Researcher: The target is a DinB family protein from Flavobacterium: MSHFKSDEALLLTTKLYIEAWLLSNRRLHNLIIKLSEEEIYKEISPERNRGIYLLGHLISTTDTMIELLGFDKKRYPELDPIFVSAPDKSGKIFPDFEVLKQNWEKINTVMLEHIENMSPEQWLEKHASVSEDDFKKDPTRNKLNVLISRTNHQNYHLGQLVLLL

The starting design is a 71-residue minibinder: MSLEEEVEKAMDELREKAEEAKKAGDPEVAQGMLDVIDQFEFIIKHLKGSEYYEIVLRIALSNLREILNAN

The predicted pose of the binder on its target:
């Protein structure tokens, strides 16, 4: 016998994934606030990305996540050509570490204000960058997919950033 | 291959990678993989039979495959 009714099971499933993102985000935040300026500018290993690039990348991709979920407009569109469209060490000029930390704090605050307010059914709606026609062809292109994908992305970069310690 | 067979195959592969990460001394990577396995087990145990089962399972599987291919 099922332990939960269908609608209750969906609610608990979406809560599971919300909590996974929140845990991932809290771990990453706790790491970022411990890192010194010297540490954040080091490469995570020889010839790999620097921590400062990964921080900017996480800010920009989370800013995109906020837009895809319909929580707010993109706040830092100027970061995308620096930290998403270009690789590290390509000659782009970065904002200061303190500015990036402020941006990180703001992006996380926006996520925290909205992420628990969506109903389970809203998580199954199309995300902002897919058309209605494309969504009909592939209903997995929904907000829940964004949540799961971005949680995995955040965890991947957390695993890289711990190497700076 | 059925969706459920694809899921079982992918989960078995992730279990092997989690064991490799533990042996390599990388417990945070291993825990992340075990958390994903727990999420699948929740879906199968509690969502199976609901109208949401197939869509949630397909999303989770697609994301699991991205994890497995990211090495």
């Amino acid at each position: 016998m099922s332990h939960f009714k269908s609608d209750e099971a969906l609610l608990l499933t979406t809560k599971l994934y919300i909590e996974a993102w929140l845990l991932s985000n809290r771990r990453l935040h706790n790491l970022i606030i411990k890192l010194s300026e010297e540490e954040i500018y080091k490469e995570i290993s020889p010839e790999r990305n620097r921590g400062i690039y990964l921080l900017g990348h996480l800010i920009s991709t989370t800013d995109t996540m906020i837009e895809l979920l319909g929580f707010d407009k993109k706040r830092y569109p100027e970061l995308d050509p620096i930290f998403v469209s270009a690789p590290d060490k390509s000659g782009k000029i970065f904002p200061d570490f303190e500015v990036l930390k402020q941006n990180w704090e703001k992006i996380n605050t926006v996520m925290l204000e909205h992420i628990e307010n969506m109903s389970p059914e809203q998580w199954l709606e199309k995300h902002a960058s897919v058309s209605e026609d494309d969504f009909k062809k592939d209903p997995t292109r929904n907000k829940l997919n964004v949540l799961i994908s971005r949680t995995n992305h955040q965890n991947y970069h957390l695993g890289q950033l711990v190497l700076l310690l | 291959m059925s969706l459920e067979e694809e899921v079982e195959k992918a989960m078995d592969e992730l279990r092997e990678k989690a064991e490799e990460a533990k042996k390599a001394g990388d417990p945070e990577v291993a825990q992340g993989m075990l958390d994903v396995i727990d999420q699948f087990e929740f879906i199968i145990k509690h969502l199976k039979g609901s109208e949401y089962y197939e869509i949630v399972l397909r999303i989770a599987l697609s994301n699991l495959r991205e994890i497995l291919n990211a090495n």

Where do they meet?

Modeller: The binder's second and third helices lie against a mostly helical site. On the target, Leu10, Leu16, Tyr17, Leu124 and Ile148 offer nonpolar surface, while Ser6, Asn145, Ser149 and Asn152 are polar. All the structures and outcomes here are computational predictions of the interface, not measurements.

Researcher: Can the binder's Asn63 to Leu variant out-bind the starting design?

Modeller: No, it is predicted to fall far short. Asn63, in the third helix, hydrogen-bonds to the target's Asn145 and the backbone of Ser149, and rests against Ile148 and Ser149. Leucine is similar in size but cannot make those bonds, which may explain why the variant finds no reliable placement.

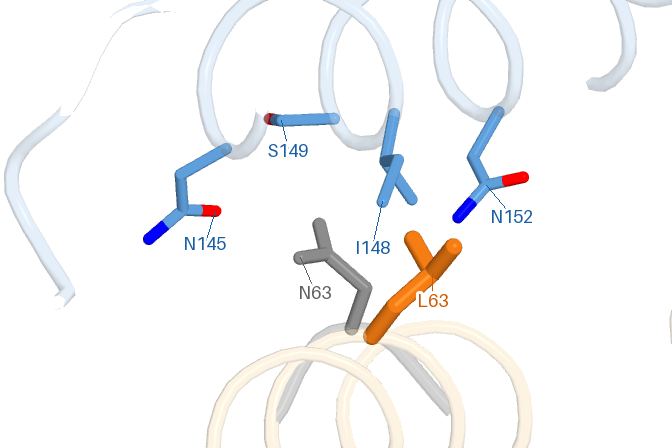
Binder Asn63 to Leu, overlaid on the earlier pose near Asn145, Ile148, Ser149 and Asn152, with the old side chain gray, the new one orange and target residues blue. Here and below, any dashes link polar atoms that lie close in one sampled model; a bond that most other predictions lack is treated as absent in the text.

Researcher: What's your verdict on Tyr52 to Leu: help, hindrance or neither?

Modeller: A large predicted hindrance. The binder's Tyr52, early in the third helix, lies against the target's Ser6, Leu10 and Leu124. With leucine, the binding arrangement becomes uncertain. This design may depend on the ring's broad surface.

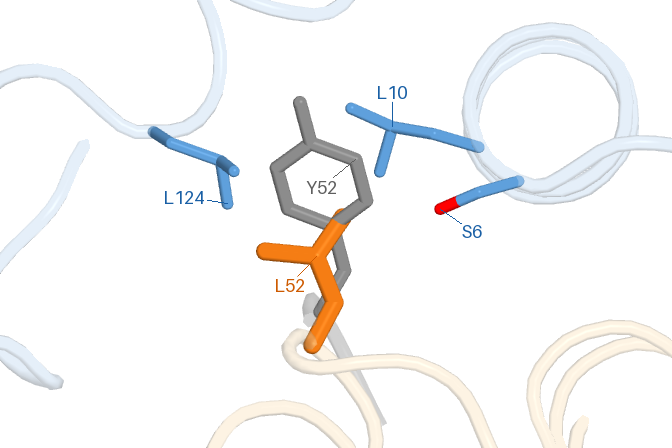
Binder Tyr52 to Leu, overlaid on the earlier pose near target Ser6, Leu10 and Leu124.

Researcher: Suppose someone swaps Ile43 to Ala. Is that an upgrade?

Modeller: Yes, a large predicted upgrade, and it becomes the running best. Ile43, in the second helix, presses on the target's Tyr17, whereas alanine only grazes Tyr17 and Thr13. The binder's Phe40 now meets Tyr17 and Ile148, and its Gln39 backbone hydrogen-bonds to Tyr17, although Phe42 loses the target's Thr13 and Asn63 loses Ile148. Removing bulk seems to let neighbouring residues settle around the tyrosine.

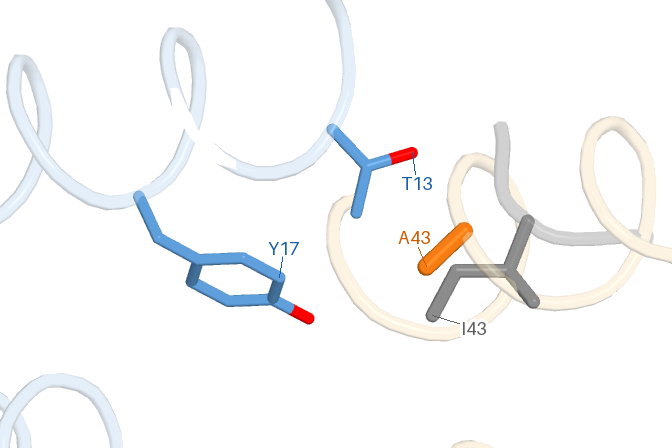
Binder Ile43 to Ala, with target Thr13 and Tyr17.

Researcher: With Ala43 in place, what's Gln39 to Ser likely to do to binding?

Modeller: Likely diminish it greatly. Gln39, in the second helix, covers the target's Leu16 and Tyr17. Serine keeps the Tyr17 contact and backbone hydrogen bond but misses Leu16. The binder's Ala43 gains contact with Tyr17, while its Leu47 loses the target's Leu10. Glutamine's length probably matters, since even a polar side chain can cover nonpolar surface with its carbons.

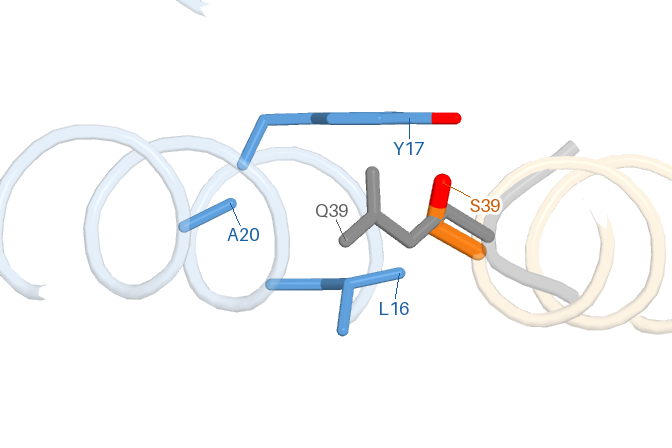
Binder Gln39 to Ser, with target Leu16, Tyr17 and Ala20.

Researcher: Does Tyr52 to Arg reduce affinity?

Modeller: Yes, predicted affinity drops sharply. In the running best, Tyr52 also hydrogen-bonds to the target's Asp7. Arginine could in principle pair with that acid, but no dependable pose emerges. A flexible, charged side chain may be a poor cover for the target's Leu10 and Leu124.

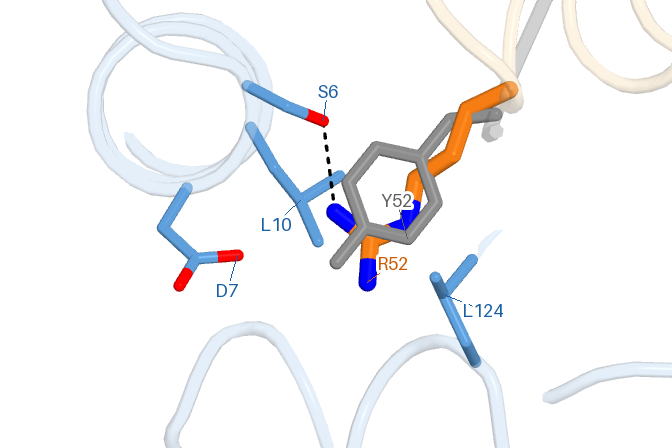
Binder Tyr52 to Arg, with target Ser6, Asp7, Leu10 and Leu124.

Researcher: Does Leu47 to Phe sacrifice binding strength?

Modeller: Yes, a great deal of predicted strength. Leu47, late in the second helix, nestles against the target's Ala9, Leu10 and Thr13. The phenylalanine variant cannot be placed with confidence, perhaps because the rigid ring is too bulky for that spot.

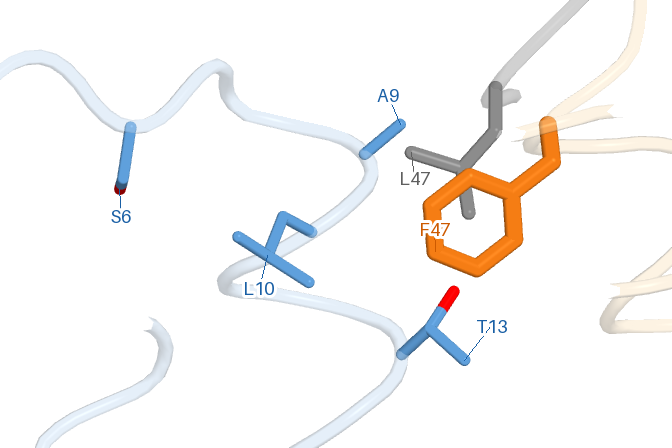
Binder Leu47 to Phe, with target Ser6, Ala9, Leu10 and Thr13.

Researcher: Can the Phe40 to Asn variant out-bind the running best?

Modeller: No, its predicted binding is far weaker. Phe40, in the second helix, spans the target's Tyr17 and Ile148; asparagine trades that packing for a hydrogen bond to Tyr17. The binder's Gln39 loses its backbone bond, and its Asn63 shifts from the target's Asn145 and Ser149 to Ile148 and Asn152. The ring appears to hold the surrounding contacts in position.

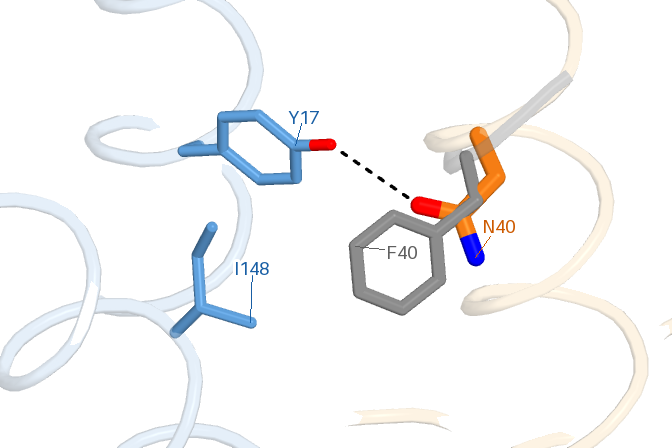
Binder Phe40 to Asn, with target Tyr17 and Ile148.

Researcher: Is Glu28 to Gln a help, a hindrance or neither?

Modeller: Neither, by prediction, so Glu28 stays. Either side chain, early in the second helix, only brushes the target's Val162. The charge seems to matter little here.

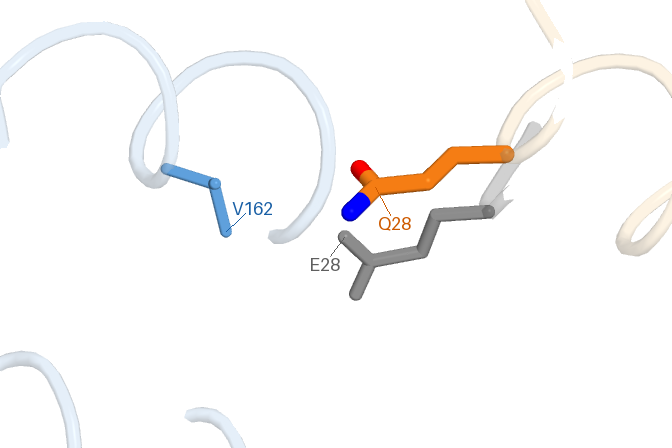
Binder Glu28 to Gln, with target Val162.

Researcher: Would Glu51 to Gly be an upgrade?

Modeller: No, a clear predicted downgrade. Glu51, in the loop between the second and third helices, hydrogen-bonds to the target's His3, while glycine scarcely reaches its Ser6. The cost could come from the lost bond or from a looser loop, and this edit cannot separate them.

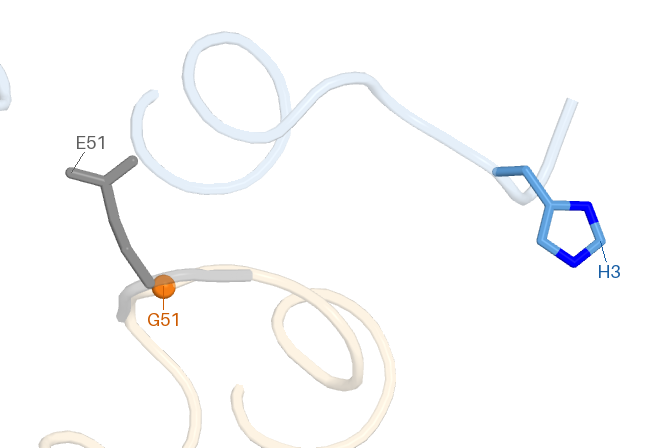
Binder Glu51 to Gly, with target His3.

Researcher: What's Asn63 to Leu likely to do now that Ala43 is present?

Modeller: Likely diminish binding greatly again. Here Asn63 bonds to the target's Asn145 and lies against Ser149, and leucine again leaves the pose unresolved. That suggests this polar patch needs a polar partner.

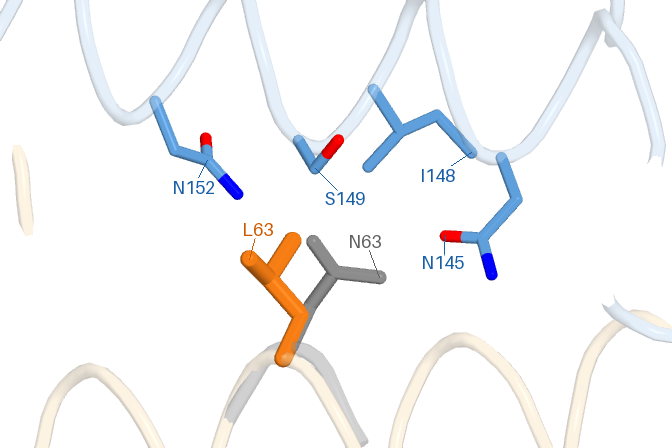
Binder Asn63 to Leu, overlaid on the earlier pose near target Asn145, Ile148, Ser149 and Asn152.

Researcher: Does Leu47 to Val reduce affinity?

Modeller: Yes, it plainly reduces predicted affinity. Valine keeps the target's Ala9 but loses Leu10 and Thr13, and a new bond from the binder's Glu51 to the target's Ser6 does not make up for it. With valine apparently too short and phenylalanine too bulky, leucine looks well matched.

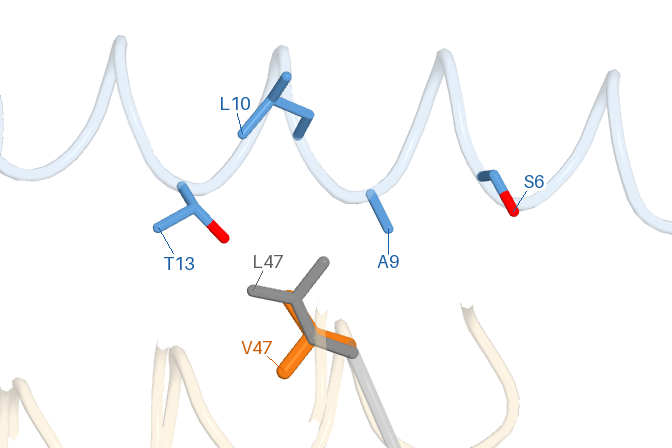
Binder Leu47 to Val, with target Ser6, Ala9, Leu10 and Thr13.

Researcher: Does Tyr52 to Leu sacrifice strength in the Ala43 design?

Modeller: Yes, the predicted loss is large, again without a trustworthy pose. Leucine has neither the hydroxyl that can bond to the target's Asp7 nor the ring that covers Ser6, Leu10 and Leu124. This design also seems reliant on tyrosine.

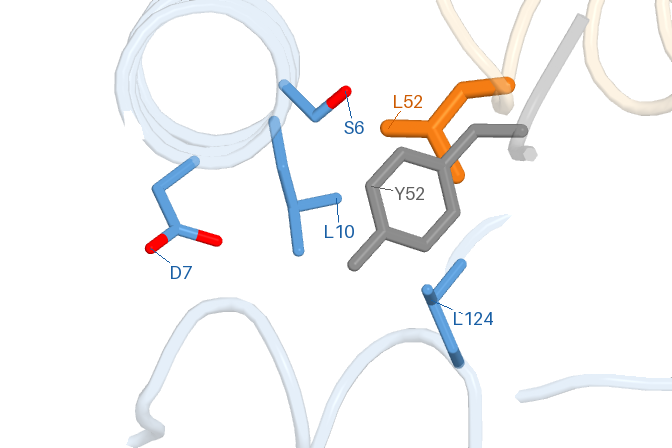
Binder Tyr52 to Leu, with target Ser6, Asp7, Leu10 and Leu124.

Researcher: Can the Ser50 to Ala variant out-bind the running best?

Modeller: No, it is predicted to fall well short. The binder's Ser50, in the loop beside Glu51, touches the target's Ser6, and alanine yields no convincing placement. That modest contact doesn't explain so large an effect; the hydroxyl may help shape the loop.

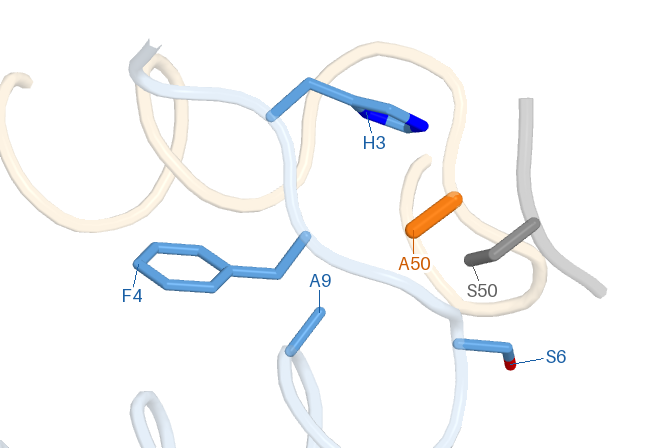
Binder Ser50 to Ala, with target His3, Phe4, Ser6 and Ala9.

Researcher: What's your verdict on Ile67 to Met?

Modeller: A clear predicted help, giving a new running best. Ile67, late in the third helix, hardly reaches the target's Asn152, whereas methionine lies against it. The binder's Asp26 gains a salt bridge to the target's Arg48, and Glu28 meets the target's Gly159 and Val162, though the binder's Arg58 eases off Thr140. The longer, flexible side chain may seat this end of the binder better.

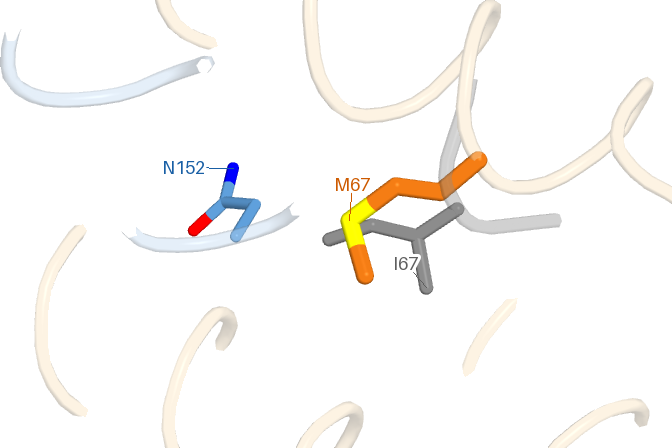
Binder Ile67 to Met, with target Asn152.

Researcher: Suppose Ile59 to Phe goes in alongside Ala43 and Met67. Is that an upgrade?

Modeller: No, a severe predicted downgrade. Ile59, midway along the third helix, fits against the target's Thr140 and Asn145. With phenylalanine there is no well-defined pose, possibly because the ring crowds a closely fitted surface.

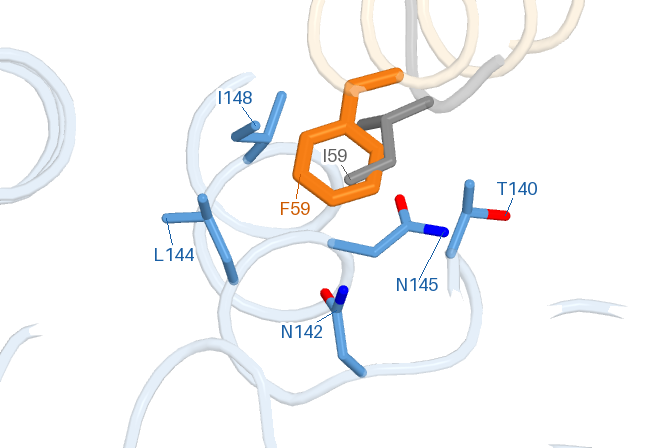
Binder Ile59 to Phe, with target Thr140, Asn142, Leu144, Asn145 and Ile148.

Researcher: What's Ala70 to Met likely to do?

Modeller: Likely enhance binding clearly, and it becomes the running best. Ala70, in the binder's tail, has no lasting target contact, but methionine reaches the target's His153 and Tyr156, and its pliable side chain suits aromatic rings. The binder's Asn63 and Glu66 gain hydrogen bonds to the target's Ser149, and the Asn71 backbone bonds to Gln160, while Ala43 lifts off Tyr17. The tail probably becomes an extra anchor.

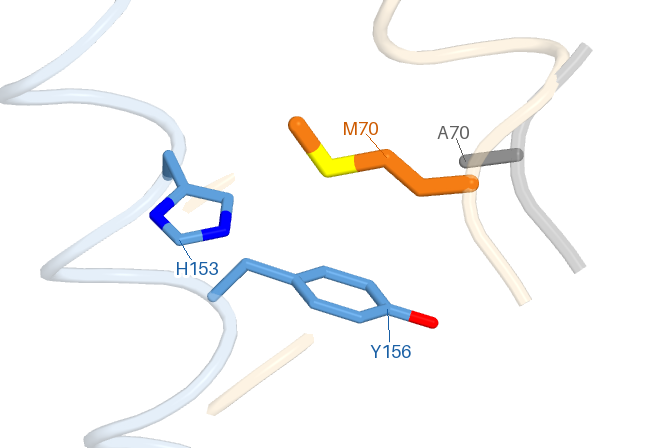
Binder Ala70 to Met, with target His153 and Tyr156.

Researcher: With Met70 carried forward, does Arg58 to Leu reduce affinity?

Modeller: No, predicted affinity is about the same, so Arg58 stays. This third-helix arginine only skims the target's Thr140. Leucine makes fuller contact, but that patch apparently offers little to gain.

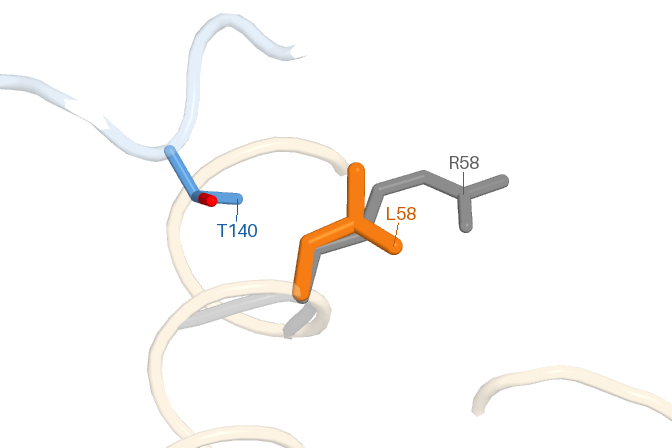
Binder Arg58 to Leu, with target Thr140.

Researcher: Does Glu51 to Leu sacrifice strength?

Modeller: No, predicted strength is preserved, and Glu51 stays. Leucine loses the bond to the target's His3 and only grazes Ser6, much as glycine does. That bond therefore looks dispensable here. Glycine's penalty may reflect its flexibility, though it occurs in a design lacking both new methionines.

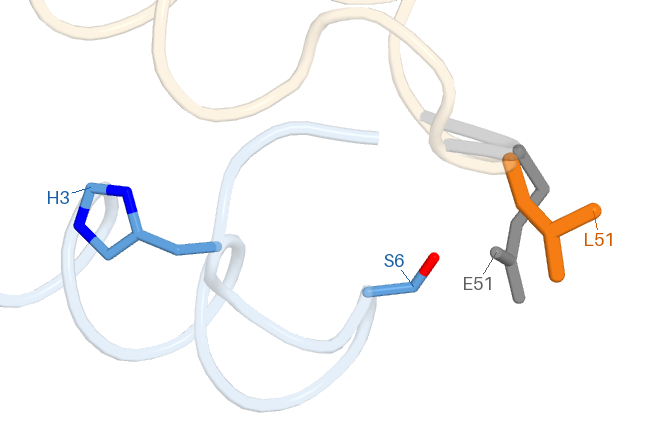
Binder Glu51 to Leu, with target His3 and Ser6.

Researcher: Can the Tyr52 to Leu variant out-bind the running best, with Met67 and Met70 present?

Modeller: No, it is a predicted tie, so Tyr52 stays. Leucine holds the target's Leu10 and Leu124 but gives up Ser6 and the Asp7 bond. The binder's Ile55 also loses Thr140, and Asn63 and Glu66 lose their bonds to the target's Ser149. The methionines may anchor the binder enough to tolerate an edit that is very costly without them.

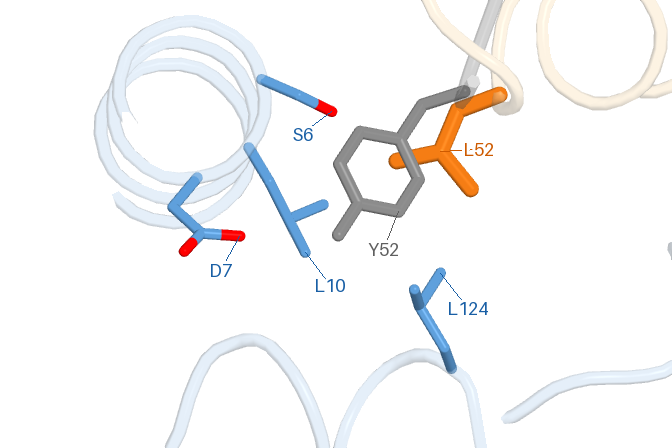
Binder Tyr52 to Leu, with target Ser6, Asp7, Leu10 and Leu124.

Researcher: Which design comes out best overall?

Modeller: The one combining Ile43 to Ala, Ile67 to Met and Ala70 to Met. Its interface is confidently modelled, and it is predicted to bind far better than the start.

Its sequence is: MSLEEEVEKAMDELREKAEEAKKAGDPEVAQGMLDVIDQFEFAIKHLKGSEYYEIVLRIALSNLREMLNMN

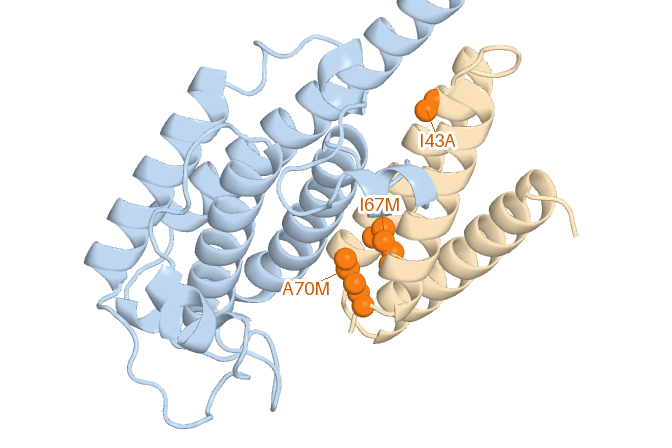
The final complex, with the target pale blue, the binder pale orange and side chains that differ from the start as orange spheres.

Researcher: So what does this target want from a binder?

Modeller: Around the target's Leu16, Tyr17 and Ile148, the predictions favor a long Gln39, an aromatic Phe40 and a small Ala43 on the binder. They favor closely fitting aliphatic side chains at binder positions 47 and 59, and a polar Asn63 facing the target's Asn145 and Ser149. Methionines at 67 and 70 supply the reach to the target's Asn152, His153 and Tyr156. The binder's Ser50 is worth keeping, and Tyr52 is the safest cover for the target's Leu10 and Leu124, with leucine tolerated only in the design carrying both methionines.

The predictions argue against phenylalanine at binder positions 47 or 59, shortening 39 or 47, asparagine at 40, glycine at 51, arginine at 52 and leucine at 63. There appears to be more freedom at 28 and 58, and at 51 apart from glycine.